The target was a C-type lysozyme inhibitor domain-containing protein from Pseudomonadota.

Target sequence: MIRHAAIFLLVSLCTACGSYKAVRPSAPIPVVAEAETYSVNYEAANGQRITAVYINSNSPMTVELRQGNTVESLKQIQSWAKGVEYSNLSTRWHVQEGFATLTRRGKPIVFTEIIE

Starting nanobody sequence: DVQLVESGGGLVQPGGSLRLSCAASGFVSSLKDMGWFRQAPGKEREFIGAIDWDGNSQYYAVSEKGRFTISRDNSKNTLYLQMNSLRPEDTAVYYCAASGNDPDDFSDENKYDYWGQGTLVTVSS

Backbone model:
């Protein structure tokens, strides 16, 4: 009467670990937050494109919104667990997971992160 | 209708500074954005920067290296361009422009409905 429970527990643990593969950290955290300056490309449903250049070496942190031949600089004003907001008192750039919302003159436009 | 009149151009030595003005008159309440362009002899017109007429958002050409600053005086309906560390390459006719729309590309000169006649800036020793 030996330890059928122990073997079963080992098999159960492996099965449970397999069931939790979706919970394992899928990405080492230091990848994104470590870059002093990095850029992300975005596209809105109407075809507008923005390259956001995040400058984490500034205090406060800033973003440059590059749109065609223009650049606009915004300062980080808030940070939450699920988002970061940048503003210059008139323009807001609210970054969330996989997208950002640009608000100019009270008109929000959603920009989705793209891979190019 | 809107009229734009530039002033402040002239001869300046390299390394000097100059402030250009653009006075807007007429139906100025219809304006959204104003901007500065320049055209050197034999070259295409070049975007310098723009500002939201009612706001504080400033937009500069990606190639701009921080020598120029756009501002406005709310009480006078006047747009300014402060130019510092001027170089001979900055010699051009400088144009003020204004739009009654929200352009999706502030650097596209075709999005501006009103233009001044220009003011000449010459940077030479």
């Amino acid at each position: 009467m030996i330890r059928h429970a122990a073997i079963f527990l080992l098999v159960s643990l492996c099965t449970a670990c397999g069931s939790y593969k979706a919970v394992r950290p899928s990405a080492p955290i230091p990848v994104v937050a470590e870059a002093e300056t990095y850029s992300v490309n975005y596209e809105a449903a109407n075809g507008q494109r923005i390259t956001a250049v995040y400058i984490n070496s500034n205090s406060p942190m800033t973003v440059e919104l590059r749109q065609g031949n223009t650049v606009e600089s915004l300062k980080q004003i808030q940070s939450w667990a699920k988002g970061v907001e940048y503003s210059n008192l008139s323009t807001r750039w609210h970054v969330q997971e996989g997208f950002a919302t640009l608000t100019r003159r009270g008109k929000p436009i959603v920009f989705t992160e793209i891979i190019e | 209708d809107v009229q734009l009149v530039e002033s402040g151009g002239g001869l300046v030595q390299p390394g000097g500074s100059l402030r250009l003005s653009c006075a807007a008159s007429g139906f100025v309440s219809s304006l959204k954005d104003m901007g500065w362009f320049r055209q050197a002899p034999g070259k295409e017109r070049e975007f310098i920067g723009a500002i939201d007429w009612d706001g504080n958002s400033q937009y500069y050409a990606v190639s701009e290296k921080g020598r120029f600053t756009i501002s406005r005086d709310n009480s006078k309906n006047t747009l300014y361009l402060q130019m510092n560390s001027l170089r001979p390459e900055d010699t051009a006719v400088y144009y003020c422009a204004a739009s009654g729309n929200d352009p999706d590309d502030f650097s596209d000169e075709n999005k501006y409905d009103y233009w001044g006649q220009g003011t000449l800036v010459t940077v030479s020793s």

Every complex described here was modeled, and every binding outcome was predicted from those models rather than measured.

The first round made three conservative mutations in the binder's CDR3 (numbering is sequential along each chain): aspartate 104 to threonine, aspartate 105 to glutamate and serine 107 to threonine. Predicted affinity fell. The set removed one negative charge and lengthened the side chain carrying another, but neither the start nor the variant could be placed reliably on the target, so no contact explained the loss. The start remained the current lead.

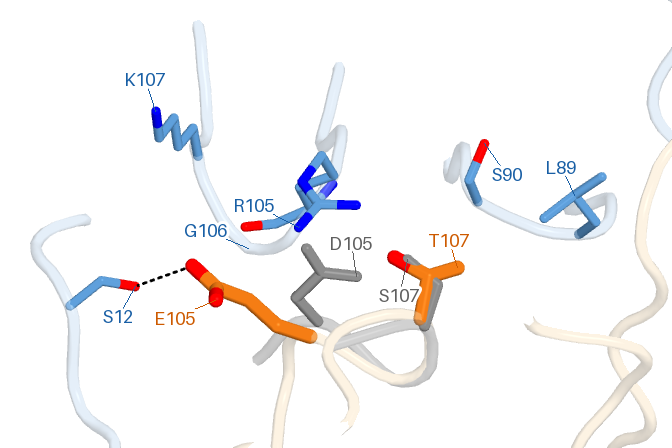
Serine 107 to threonine and aspartate 105 to glutamate are shown with the old binder laid onto the new pose, old side chains in gray, new ones in orange and target residues, including Leu89, Ser90 and Arg105, in blue. Each close-up shows one of several predicted models, with close polar atoms joined by dashes; a bond that most other predictions lack is treated as absent in the text.

Round two changed aspartate 33 to tyrosine in CDR1, and was computed to be unfavorable. A short, charged side chain gave way to a large neutral ring. The binding geometry stayed uncertain, although this single mutation suggested that the aspartate's charge or small size was useful.

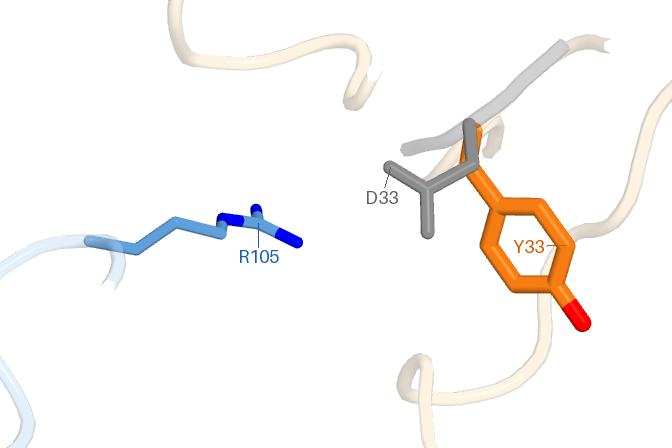
Aspartate 33 to tyrosine is shown with target Arg105.

The neighboring CDR1 position came next, with lysine 32 to glutamate. Predicted affinity dropped below that of the current lead. With no dependable contacts to examine, the result showed only that reversing this positive charge did not help.

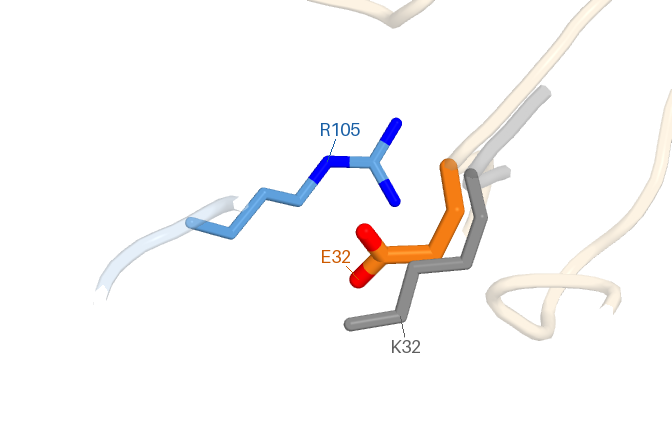
Lysine 32 to glutamate appears with target Arg105.

In round four, glycine 55 to alanine in CDR2 was computed to be unfavorable. Glycine allows backbone angles that other residues adopt poorly, so even an added methyl group may have strained the loop. That inference rested on general chemistry, as neither complex was well defined.

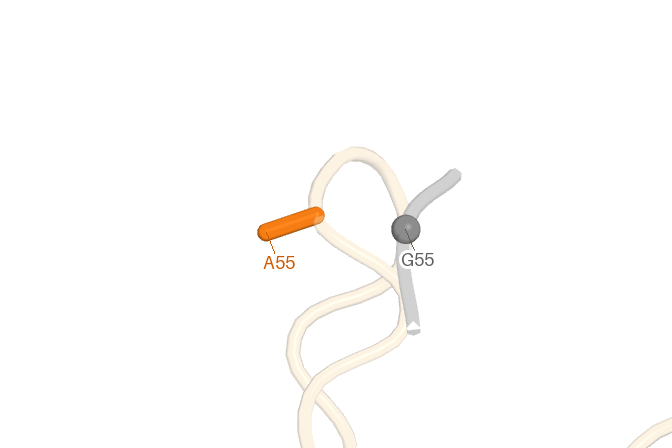
Glycine 55 to alanine is shown with the old binder overlaid on the new pose and no target residue near enough to draw.

Round five mutated tyrosine 59 to glycine at the end of CDR2, and predicted affinity fell. Removing the ring took away a broad packing surface and made the backbone more flexible. The models were too uncertain to say which mattered.

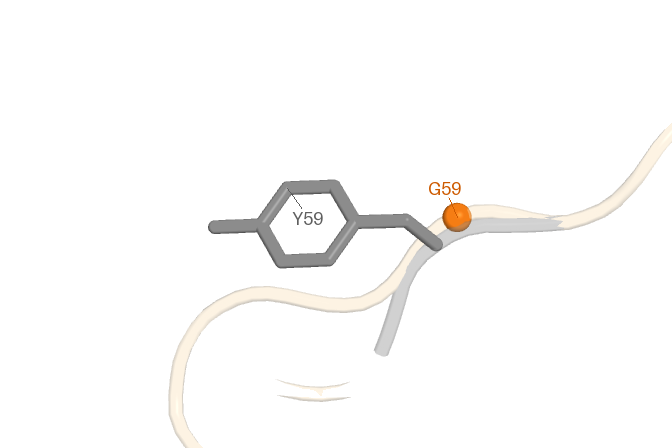
Tyrosine 59 to glycine is shown with the old binder superimposed on the new pose and no target residue within drawing range.

Aspartate 33 to glutamate in CDR1 was then paired with asparagine 56 to glutamine in CDR2. The pair was computed to be unfavorable. Each mutation kept its functional group and added one methylene, hinting that reach mattered at one or both sites, though no trustworthy pose supported the idea.

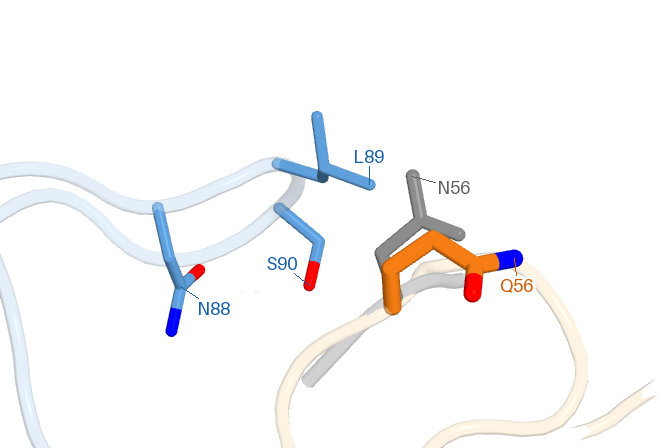
Asparagine 56 to glutamine is drawn with target Asn88, Leu89 and Ser90.

With aspartate 102 to tyrosine in round seven, predicted affinity fell. This CDR3 mutation traded a carboxylate for an aromatic ring bearing a hydroxyl. The binder still had no settled position on the target, and the cause of the decline remained open.

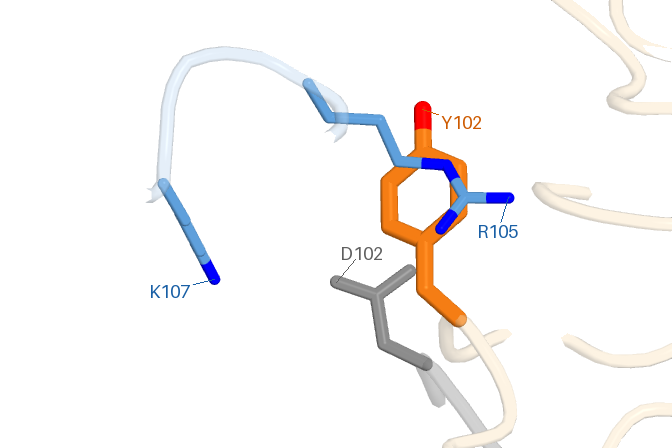
Aspartate 102 to tyrosine is shown with target Arg105 and Lys107.

Round eight altered all three loops, with aspartate 33 to lysine, tyrosine 59 to arginine and aspartate 104 to tyrosine. The combination was computed to be unfavorable. Losing two acids and gaining two bases shifted the binding surface sharply toward positive charge. That may have suited the target poorly, but no reliable contacts identified a responsible mutation.

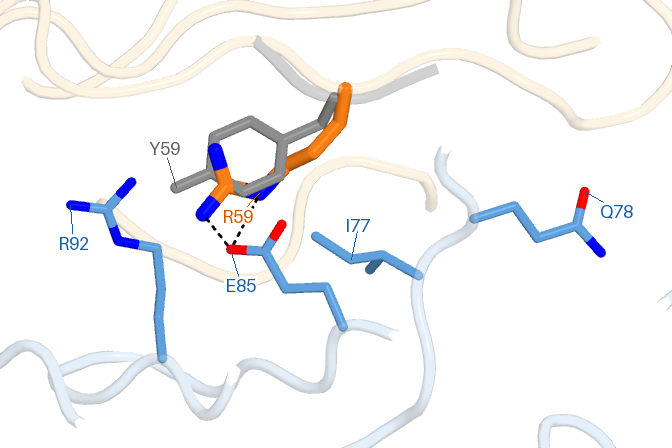
Tyrosine 59 to arginine appears with target Ile77, Gln78, Glu85 and Arg92, with the old binder laid onto the new pose.

Two CDR2 mutations followed, glycine 55 to arginine and serine 57 to tyrosine, and predicted affinity declined. Both put bulky side chains where small residues had been. Crowding or loop strain was plausible, especially given the earlier alanine result at position 55, but the uncertain complexes could confirm neither.

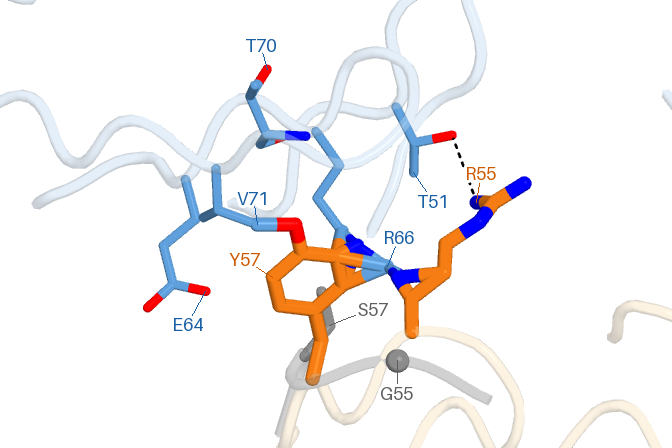
Serine 57 to tyrosine and glycine 55 to arginine are shown with target residues including Glu64, Arg66 and Thr70, with the old binder overlaid on the new pose.

Round ten combined serine 57 to glycine in CDR2 with serine 107 to isoleucine in CDR3. It was computed to be unfavorable. Both sites lost a hydroxyl capable of hydrogen bonding, one becoming more flexible and the other larger and hydrophobic. No credible binding mode emerged to explain the result.

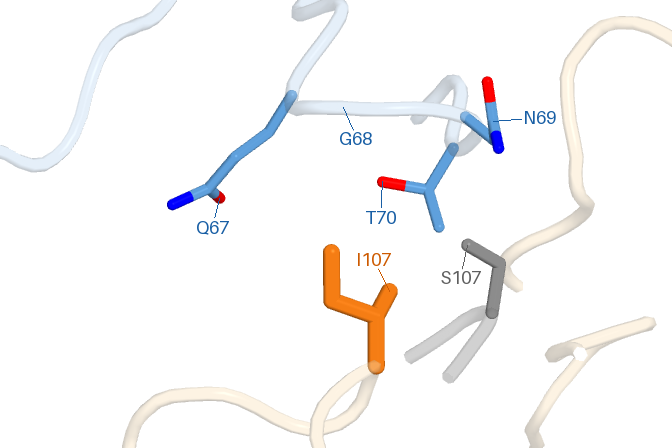
Serine 107 to isoleucine is drawn with target Gln67, Gly68, Asn69 and Thr70.

Round eleven rewrote a stretch of CDR2 through serine 57 to asparagine, glutamine 58 to histidine and tyrosine 59 to asparagine. Predicted affinity fell. The segment stayed polar but changed shape and lost its ring at position 59. Its contacts were unresolved both before and after.

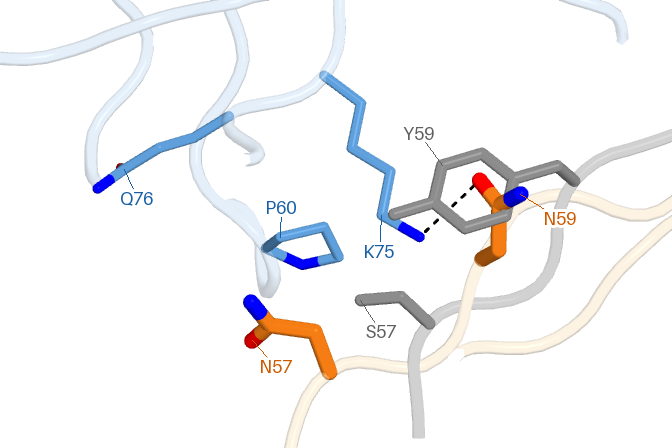
Serine 57 to asparagine and tyrosine 59 to asparagine appear with target Pro60, Lys75 and Gln76, with the old binder superimposed on the new pose.

Lysine 32 to threonine, aspartate 33 to serine and tyrosine 59 to leucine made up round twelve, which was computed to be unfavorable. CDR1 lost two adjacent charges, while CDR2 exchanged a flat ring for a branched aliphatic group. The placement of the binder remained too doubtful to assign a cause.

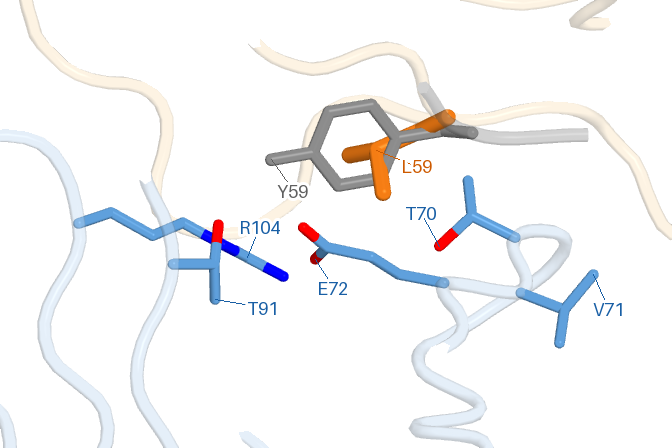
Tyrosine 59 to leucine is shown with target Thr70, Val71, Glu72, Thr91 and Arg104.

Round thirteen introduced aspartate 33 to glycine, aspartate 102 to asparagine and aspartate 105 to serine. Predicted affinity fell relative to the start, which was still the current lead. The cost of stripping three carboxylates from CDR1 and CDR3 was consistent with a preference for some negative charge, although no specific interaction could be traced.

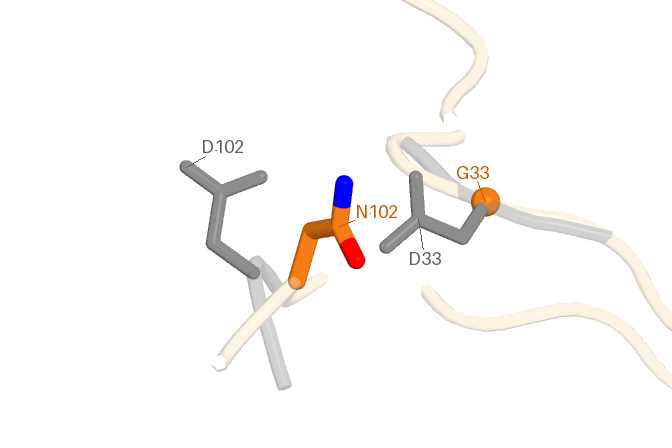
Aspartate 102 to asparagine and aspartate 33 to glycine are shown with the old binder laid onto the new pose and no target residue close enough to draw.

Round fourteen changed phenylalanine 106 to tryptophan in CDR3. Predicted affinity rose, and the variant became the current lead. Whereas the Phe106 binder had no reliable pose, the new complex was well defined, with Trp106 lying against target Arg104. An indole offers a broader, more electron-rich face than a phenyl ring, which suits both the aliphatic stem and the positive guanidinium group of arginine. The gain belonged to this mutation alone, and that pairing probably helped anchor the loop.

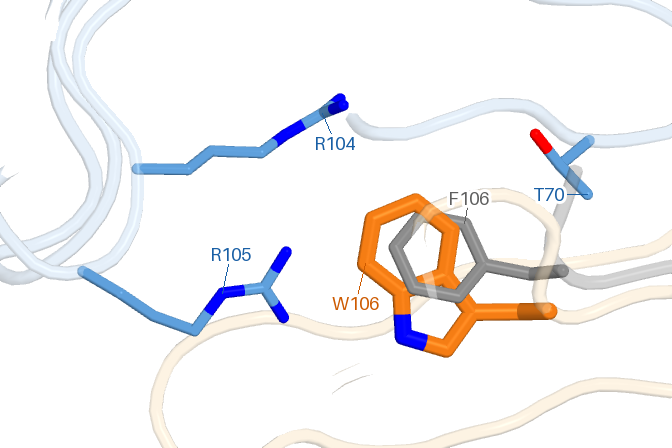
Phenylalanine 106 to tryptophan is drawn with target Thr70, Arg104 and Arg105.

Round fifteen made three CDR3 mutations: tryptophan 106 to proline, serine 107 to aspartate and glutamate 109 to proline. They were computed to be strongly unfavorable. In the current lead, Trp106 rested on target Arg104, Ser107 only grazed target Asn69 and Thr70, and Glu109 had no persistent partner on the target. The variant lost its defined pose altogether. Removal of the indole and the backbone constraints of two prolines were likely causes, though the effects could not be separated. The Trp106 design was kept.

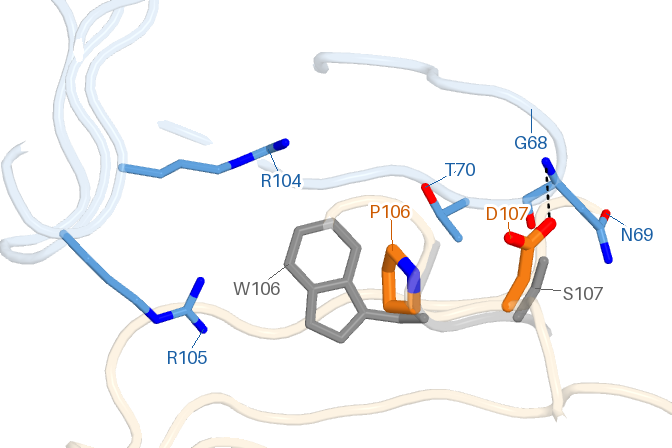
Serine 107 to aspartate and tryptophan 106 to proline appear with target Gly68, Asn69, Thr70, Arg104 and Arg105.

In round sixteen, tyrosine 59 to phenylalanine in CDR2 accompanied proline 103 to valine in CDR3. Predicted affinity rose sharply, and both mutations were carried forward. Phe59 packed against target Glu72 as the tyrosine had, so that contact did not need the hydroxyl. Pro103 had made no lasting contact, whereas Val103 formed a backbone hydrogen bond with target Arg105. Releasing the proline ring may have let the loop turn its backbone toward the arginine, but neither mutation was tested alone.

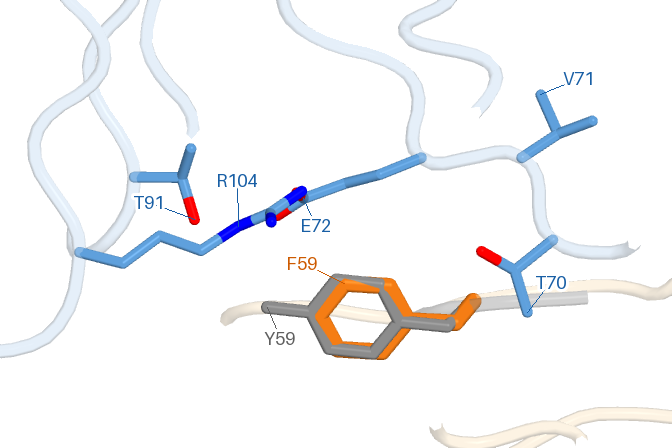
Tyrosine 59 to phenylalanine is shown with target Thr70, Val71, Glu72, Thr91 and Arg104.

Round seventeen joined tryptophan 53 to valine in CDR2 with aspartate 102 to tryptophan and serine 107 to aspartate in CDR3. The set was computed to be favorable and became the current lead. Position 53 had no consistent contact with either side chain. Asp102 had both packed against target Arg105 and formed a salt bridge with it. Trp102 kept the packing, while the binder's unchanged Asp104 gained a salt bridge to the same arginine. Packing at position 107 shifted from target Asn69 to Thr70.

Target Arg105 thus acquired an aromatic neighbor while retaining an acidic partner in CDR3, a possible reason for the gain. Tyrosine at 102 had been computed to be unfavorable in the starting design, however, so any benefit may have depended on the indole itself or on the altered loop around it. Credit belonged to the three mutations together.

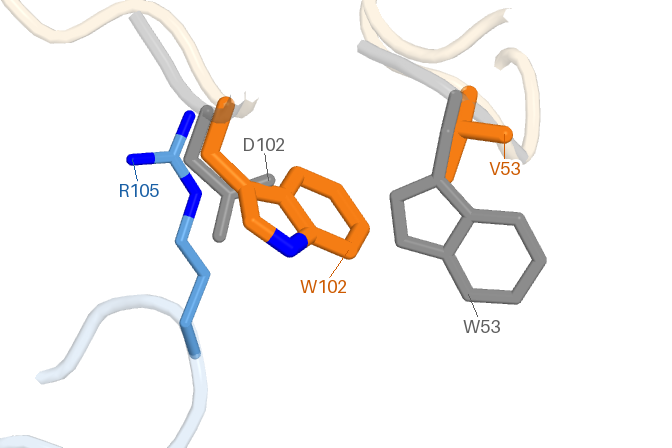
Aspartate 102 to tryptophan and tryptophan 53 to valine are drawn with target Arg105.

This design was the best overall, with a predicted affinity far above that of the start and a confidently modeled interface. It carried Val53, Phe59, Trp102, Val103, Trp106 and Asp107.

Final nanobody sequence: DVQLVESGGGLVQPGGSLRLSCAASGFVSSLKDMGWFRQAPGKEREFIGAIDVDGNSQFYAVSEKGRFTISRDNSKNTLYLQMNSLRPEDTAVYYCAASGNWVDDWDDENKYDYWGQGTLVTVSS

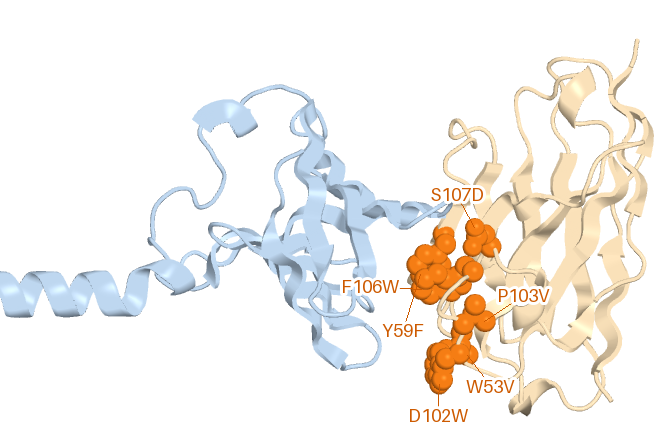
The whole final complex is shown with the target in pale blue, the binder in pale orange and the side chains that differ from the start as orange spheres.

The predictions favored a binder that met the target's adjacent arginines with aromatic faces and acidic groups. Tryptophan at binder position 106, against target Arg104, had the clearest support. Target Arg105 was held by salt bridges from Asp33 and Asp104, packing from Trp102 and a backbone hydrogen bond from Val103.

Elsewhere, the favored design combined short polar side chains with hydrophobic packing. Binder Asp52 and Asn56 hydrogen bonded to target Ser90, and Asn56 also engaged target Asn88 and Leu89. Binder Ser57 hydrogen bonded to target Glu72, Asn88 and Thr91, while Phe59 lay against that glutamate. Binder Asp107 and framework Phe47 both packed against target Thr70. Framework Tyr60 and Val62 paired their backbones with those of target Val71 and Asn69, respectively, although no framework position was varied.

The predictions argued against replacing Asp33, removing the ring at 59, enlarging Gly55, reversing the charge of Lys32, altering Ser57 or Asp104, and placing prolines at 106 and 109. The warnings for 57, 104 and the prolines came only from combined mutations, and all but the proline result came from designs without a reliable pose. Within those limits, they favored small polar residues at 56 and 57, an aromatic ring at 59, and tryptophans and aspartates gathered around target Arg104 and Arg105.